The binder covers a surface of ATP–cobalamin adenosyltransferase from Sulfolobales made of helices, short strands and loops. All structures and binding outcomes here are computed, not measured.

Target: MKWFTGTGDSGKTFVPSEGNVWKYDEVVEALGDLDELNSLLGVVSSLYPEVKEILEEVQNDVFSISSEIAGFDMGFSNTEVEKLEKGIAKLDKELPPLNNFVLPGGSLPASFLHLSRAVCRRAERSVVKLYTQGKAKEVHVKYLNRLSSLLFVLALWVNLKTGHNNVVWKGRAHK

Starting binder: NKKERRKKQAAKVYRIGQKFIKFLEDEEEREELQEQLDKLVEKLENGEATKKDIVAVIYRILKNI

In silico complex, binder last:
């Protein structure tokens, strides 16, 4: 088994939907952003295994979106978005009312969930660009938009479950 | 049906895999992928191809991007 072969050393790569392209192609950028998101979700699963099942489902969905952008038919549909919405509702039932603006932080896994949310939002921007070019589906954008909401709620839930306080923005006192 | 959908997906994955092989610069890697594609076809002909077999090829291609 070889760990490297020299394929791609010219700065070119093969994307099924696009052919041979430069590695800076907008499709390659979006696929890279989605790959980074999945890597971060793996970090969270390792740090706090109690969320592994939900995050592995998300990682599987993100892989499916990447596959569709690359040109494979994975049957990705609004069903996957609805699963996120149900997950958010379930987590929300366990959370106390949120009366303050929350800053990223708390436990280590919650902090990485906040980071994952930021990376998810960047991946969404890349996928939105592809969508406006007919290279991604509206449902891909919808999923990533909803996923950023799930990751925020999950970060709050992890802090609750691990006995950590959320980081609350106090603002400045007004006269 | 499930069986017919799997056949369509496998055929597409096979065609894309053949194009991907031409991009690969390493002869050993080309031989390994060709062997993987040949096994996929054999399993399809025997009614033994699974979704896992198809996804394995997709994964290999995506990892190269």
């Amino acid at each position: 088994m070889k760990w490297f072969t020299g394929t791609g050393d010219s700065g070119k790569t093969f994307v099924p939907s696009e052919g041979n392209v430069w590695k800076y192609d907008e499709v390659v950028e979006a696929l890279g952003d989605l790959d980074e998101l999945n890597s971060l979700l793996g970090v969270v699963s390792s740090l706090y295994p109690e969320v592994k099942e939900i995050l592995e489902e998300v990682q599987n969905d993100v892989f499916s979106i990447s596959s569709e952008i690359a040109g494979f038919d994975m049957g990705f549909s609004n069903t996957e978005v609805e699963k996120l919405e149900k997950g958010i509702a379930k987590l929300d039932k366990e959370l106390p009312p949120l009366n303050n603006f929350v800053l990223p932080g708390g436990s280590l896994p919650a902090s990485f969930l906040h980071l994952s949310r930021a990376v998810c939002r960047r991946a969404e921007r890349s996928v939105v660009k592809l969508y406006t070019q007919g290279k991604a589906k509206e449902v891909h954008v919808k999923y990533l938009n909803r996923l950023s909401s799930l990751l925020f709620v999950l970060a709050l839930w992890v802090n609750l479950k691990t006995g950590h306080n959320n980081v609350v923005w106090k603002g400045r006192a007004h006269k | 049906n499930k069986k017919e959908r799997r056949k369509k997906q496998a055929a597409k994955v096979y065609r894309i895999g053949q194009k991907f092989i031409k991009f690969l610069e390493d002869e050993e890697e080309r031989e390994e992928l060709q062997e993987q594609l040949d096994k996929l076809v054999e399993k399809l002909e025997n009614g033994e191809a699974t979704k896992k077999d198809i996804v394995a090829v997709i994964y290999r291609i995506l990892k190269n991007i």

Each variant mutates the reference, the best binder so far.

## Variant 1

Does I65T retain less affinity than the reference?

Prediction: Yes, it retains less. The binder's terminal Ile65 rests against target Val15, Val28 and Leu31. With threonine, the complex cannot be modelled confidently. A smaller, polar side chain probably suits this hydrophobic patch poorly.

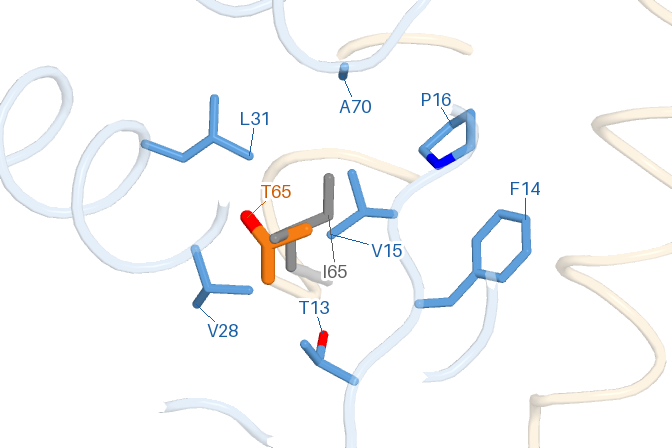
I65T near target Val15, Val28 and Leu31, with the old side chain gray, the new one orange and target residues blue. The close-ups each come from a single predicted structure, whose polar contacts are dashed; the text goes by what most predictions agree on, which may be fewer bonds.

## Variant 2

Suppose I16Q, L62W and I65V are introduced. What happens to binding?

Prediction: It probably weakens. In the reference, Ile16 meets target Pro16 and Phe72, Leu62 meets target Phe63 and Ser67, and Ile65 covers its patch. No reliable arrangement emerges, so added polarity, extra bulk and shortening cannot be judged separately.

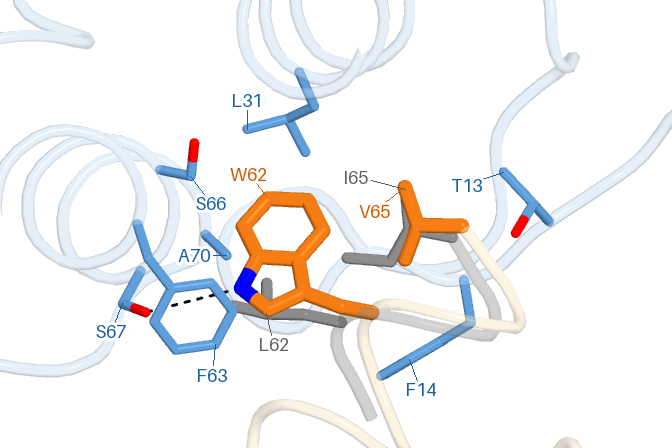
L62W and I65V near target Leu31, Phe63 and Ser67.

## Variant 3

I need a binder at least as good as the reference. Does E28K with I58G and I65L qualify?

Prediction: No, it falls far short. The mutations reverse a charge paired with target Lys2, remove a side chain touching target Phe72 and reshape the terminal residue. Glycine may also destabilize helix 3. The binder's placement is uncertain, and any of these could contribute.

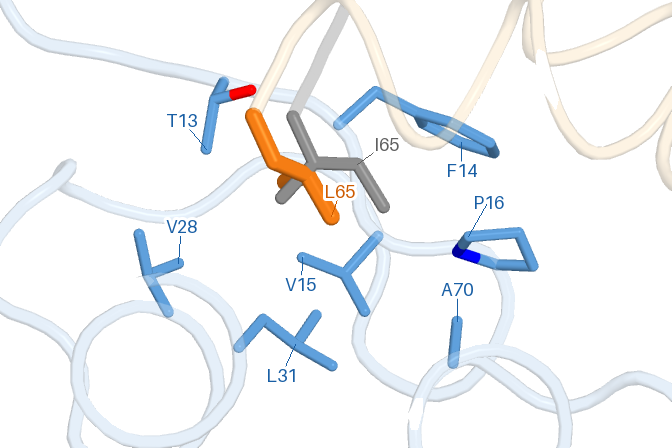
I65L near target Val15, Val28 and Leu31.

## Variant 4

Does F23N lose affinity?

Prediction: No, it keeps about the same. Phe23, in helix 1, touches target Thr7, Lys12, Thr13 and Phe14. Asparagine keeps only Phe14 but hydrogen-bonds to target Asn20, perhaps compensating. The reference stays.

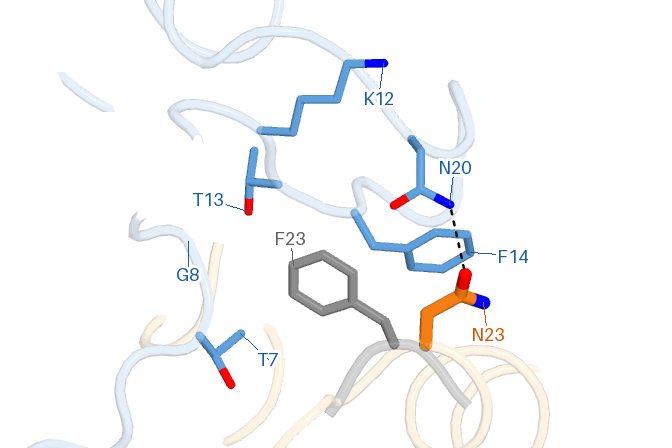
F23N near target Phe14 and Asn20.

## Variant 5

What would E25D, D26N and L62F do to binding?

Prediction: They would probably weaken it. The binder's loop residues Glu25 and Asp26 engage target Thr7 and Lys2, respectively. Shortening one and neutralizing the other, while enlarging Leu62 beside target Phe63, leaves no dependable model and no clear culprit.

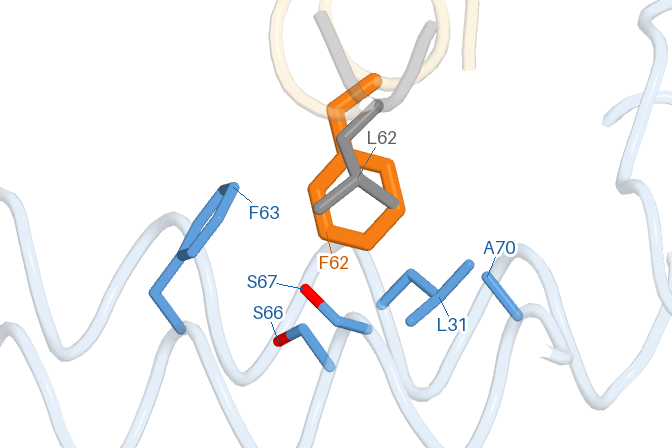
L62F near target Phe63 and Ser67.

## Variant 6

Does D26Y at least match the reference?

Prediction: No, it falls short. Asp26 touches target Thr5 and forms a salt bridge with target Lys2. Tyrosine cannot supply that charge, a plausible cause, although its own position is unresolved.

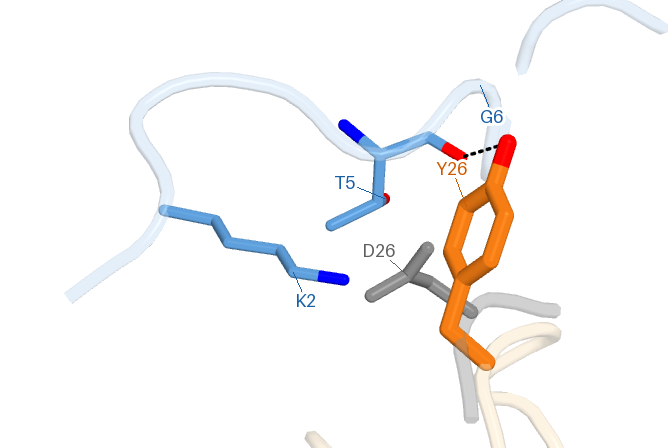
D26Y near target Lys2 and Thr5.

## Variant 7

Does Y59D hold the target less tightly?

Prediction: No, more tightly, and it becomes the reference. Tyrosine and aspartate at this helix 3 position both touch target Phe63. The ring appears dispensable, but the contacts do not explain the gain.

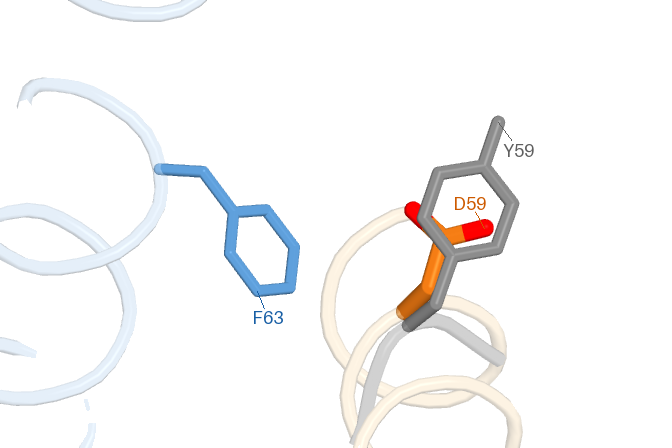
Y59D beside target Phe63.

## Variant 8

Suppose E42T is introduced. How does binding respond?

Prediction: Probably with little change. Neither side chain at this helix 2 position makes lasting contact with the target. The mutation is not kept.

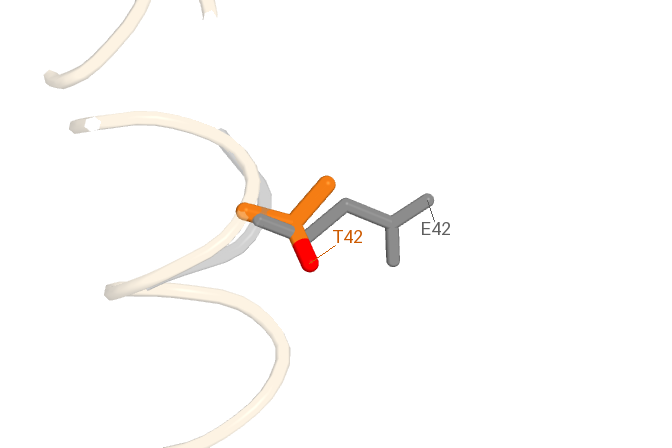
E42T, with no target residue close enough to draw.

## Variant 9

Does I16T with F23H and E48T meet the reference's standard?

Prediction: Yes, it far surpasses it, and all three mutations carry forward. Thr16, in helix 1, keeps isoleucine's contacts with target Pro16 and Phe72 and adds a hydrogen bond to the backbone of target Gly71, which binder Lys12 relinquishes. Threonine may suit a spot offering both nonpolar surface and exposed backbone.

His23 retains only target Phe14, while loop position 48 stays off the interface. Binder Arg5, Gln9 and Lys12 gain contacts with target Asp73. No mutation can be credited alone.

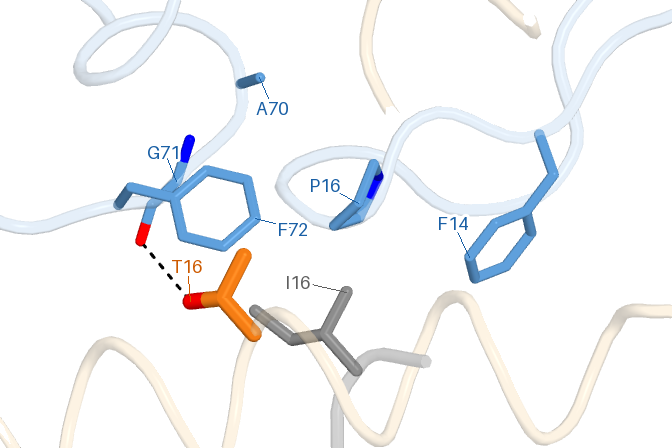
I16T near target Pro16, Gly71 and Phe72.

## Variant 10

Does I54L retain less affinity?

Prediction: No, it holds more and becomes the reference. Both side chains lie against target Met74 from helix 3. Leucine may fit the flexible methionine better or favor the helix, though the unchanged partner leaves the cause open.

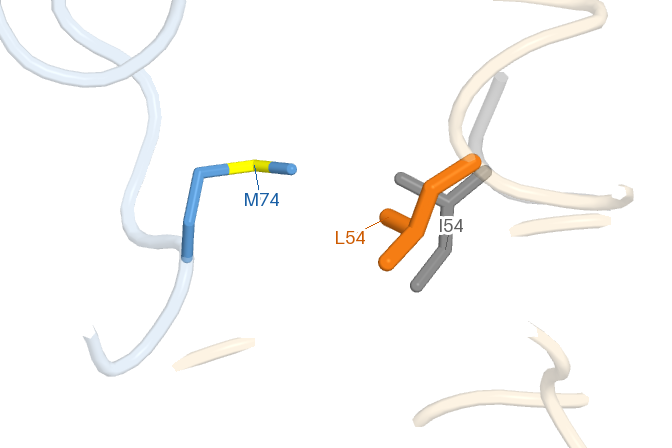
I54L beside target Met74.

## Variant 11

What happens to binding with N1G, K12R and F20M?

Prediction: It probably weakens greatly. Position 1 stays clear of the target. Lys12 lies against target Asp73, which arginine only grazes. Met20 contacts target Phe14 and Pro16 more fully than phenylalanine does, but binder Gln9 and Val13 lose target Asp73 and Phe72, respectively. Helix 1 may sit less well.

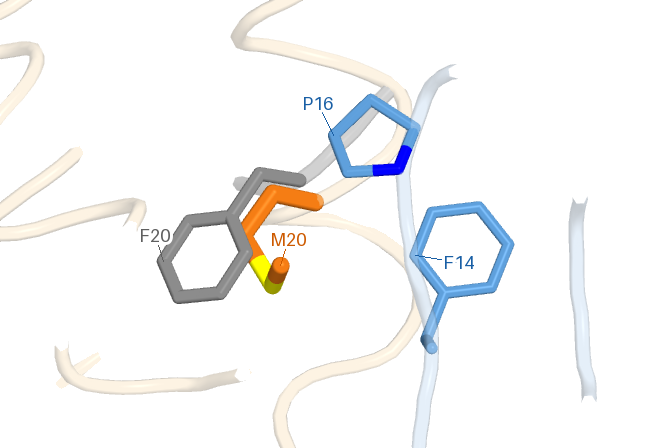
F20M near target Phe14 and Pro16.

## Variant 12

I need to preserve binding. Does E25A manage that?

Prediction: Yes, it roughly matches the reference, which stays. Binder Glu25 no longer holds target Thr7 at this stage, so alanine has little to lose.

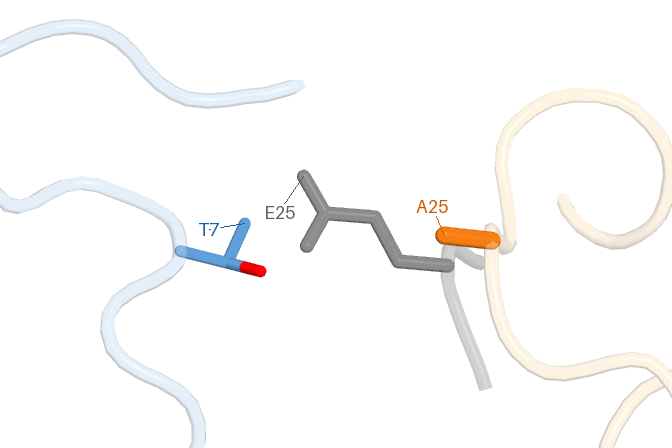
E25A near target Thr7.

## Variant 13

Does K12R alone reduce affinity?

Prediction: Yes, greatly. Arginine replaces lysine's packing against target Asp73 with a salt bridge, while binder Lys19 loses target Pro16. The bulkier group may shift helix 1 in this setting; a new charge pair need not be a net gain.

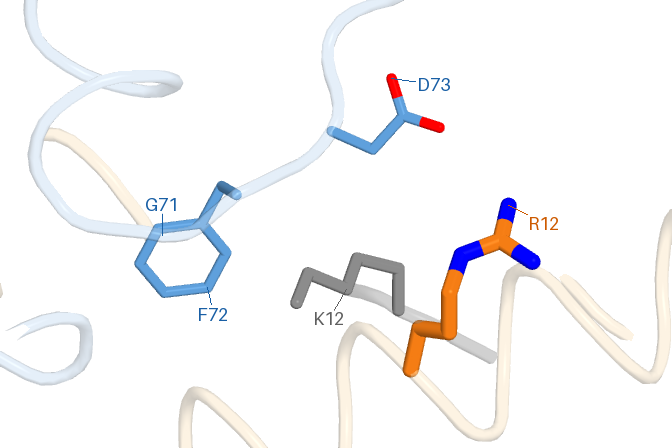
K12R near target Gly71, Phe72 and Asp73.

## Variant 14

Suppose Y14R enters helix 1. What happens to binding?

Prediction: It probably weakens greatly. Neither residue consistently touches the target, so direct contacts offer no explanation. Tyrosine may instead support the binder's fold.

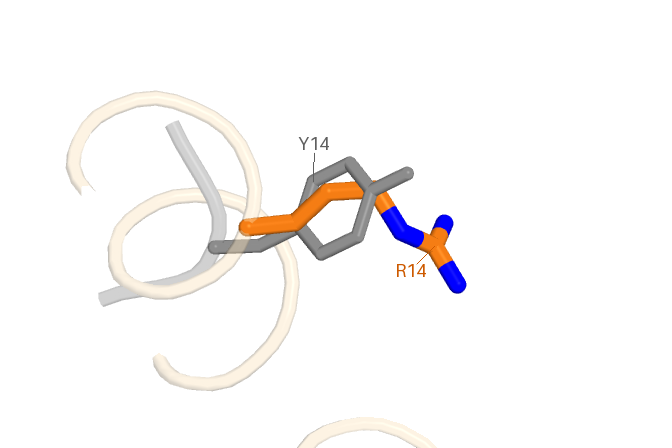
Y14R, with no target residue close enough to draw.

## Variant 15

Is Q9Y with K12R and E31R at least as good as the reference?

Prediction: Yes, it is about equal, and the reference stays. Tyr9 preserves glutamine's packing and hydrogen bond to the backbone of target Asp73. Arg12 again forms its salt bridge, and position 31 remains off the interface. Q9Y, E31R or both apparently offset K12R. Binder Lys19 loses target Pro16 here too, so that loss alone cannot explain variant 13.

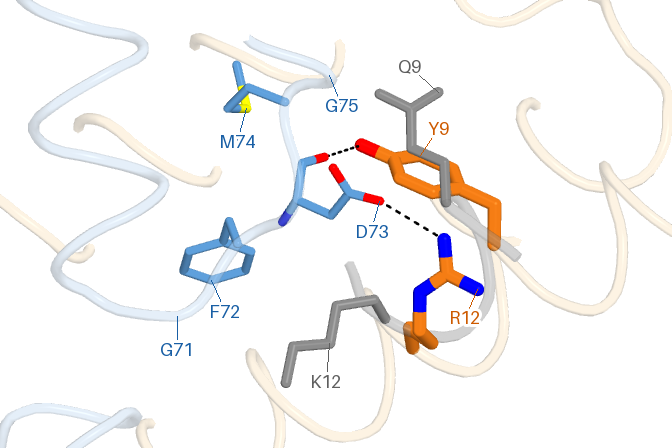
Q9Y and K12R near target Phe72 and Asp73.

## Variant 16

Do F20M, K51R and V55E together lower affinity?

Prediction: Yes, they do. Met20 again settles against target Phe14 and Pro16. In helix 3, Arg51 trades target Asn60 for hydrogen bonds to target Ser64 and the Met74 backbone. Glu55 brings charge against target Phe63, where valine sits in the reference. Meanwhile binder Gln9 and Lys12 release target Asp73, which may outweigh the additions.

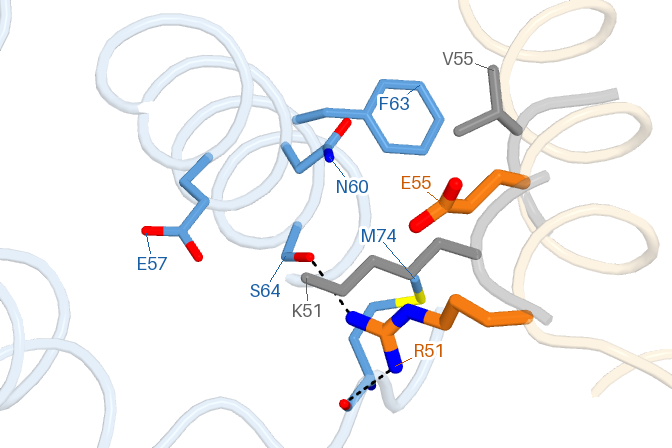
K51R and V55E near target Asn60, Phe63, Ser64 and Met74.

## Variant 17

What would K51Q do to binding?

Prediction: Probably very little. Glutamine touches target Asn60 as lysine does, suggesting the charge is unnecessary. The reference stays.

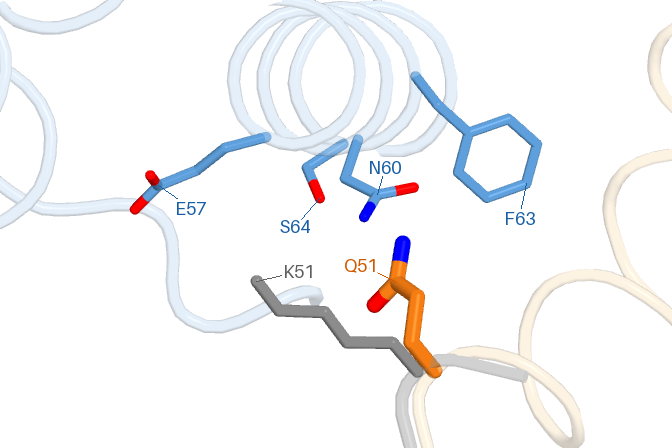
K51Q near target Asn60.

## What the predictions favor

The best design is variant 10, carrying I16T, F23H, E48T, I54L and Y59D. Its interface is modelled confidently, and it is predicted to bind far better than the start.

Final binder: NKKERRKKQAAKVYRTGQKFIKHLEDEEEREELQEQLDKLVEKLENGTATKKDLVAVIDRILKNI

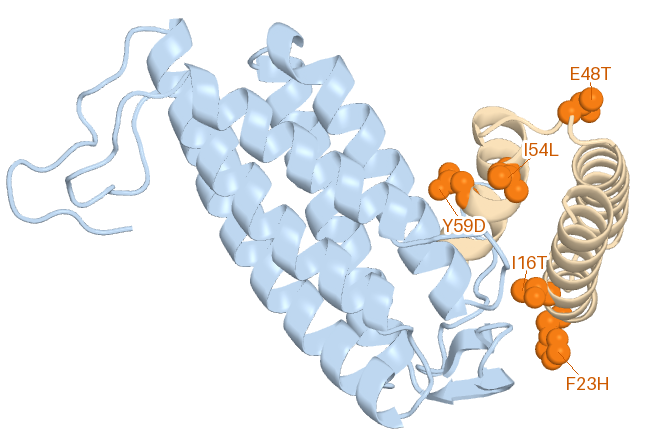
The whole final complex, with the target pale blue, the binder pale orange and side chains that differ from the start as orange spheres.

The predictions favor nonpolar side chains against the target's hydrophobic surface. Binder Val13, Ile58 and Ile61 meet target Phe72; Val55, Ile58 and Leu62 meet target Phe63; and Leu54 outperforms isoleucine against target Met74. Binder Ile65 covers target Val15 and Leu31, and every variant replacing it fares worse, although only threonine is tested alone.

Polar groups serve alongside this packing: binder Thr16 bonds to the target Gly71 backbone, and Gln9 and Lys12 hold target Asp73. Binder position 23 tolerates smaller polar residues, 59 prefers aspartate to tyrosine, and 51 accepts lysine or glutamine.

The predictions argue against I65T, D26Y, Y14R and K12R on its own. They also caution against assuming that a new salt bridge helps, or that a residue outside the interface is free to change.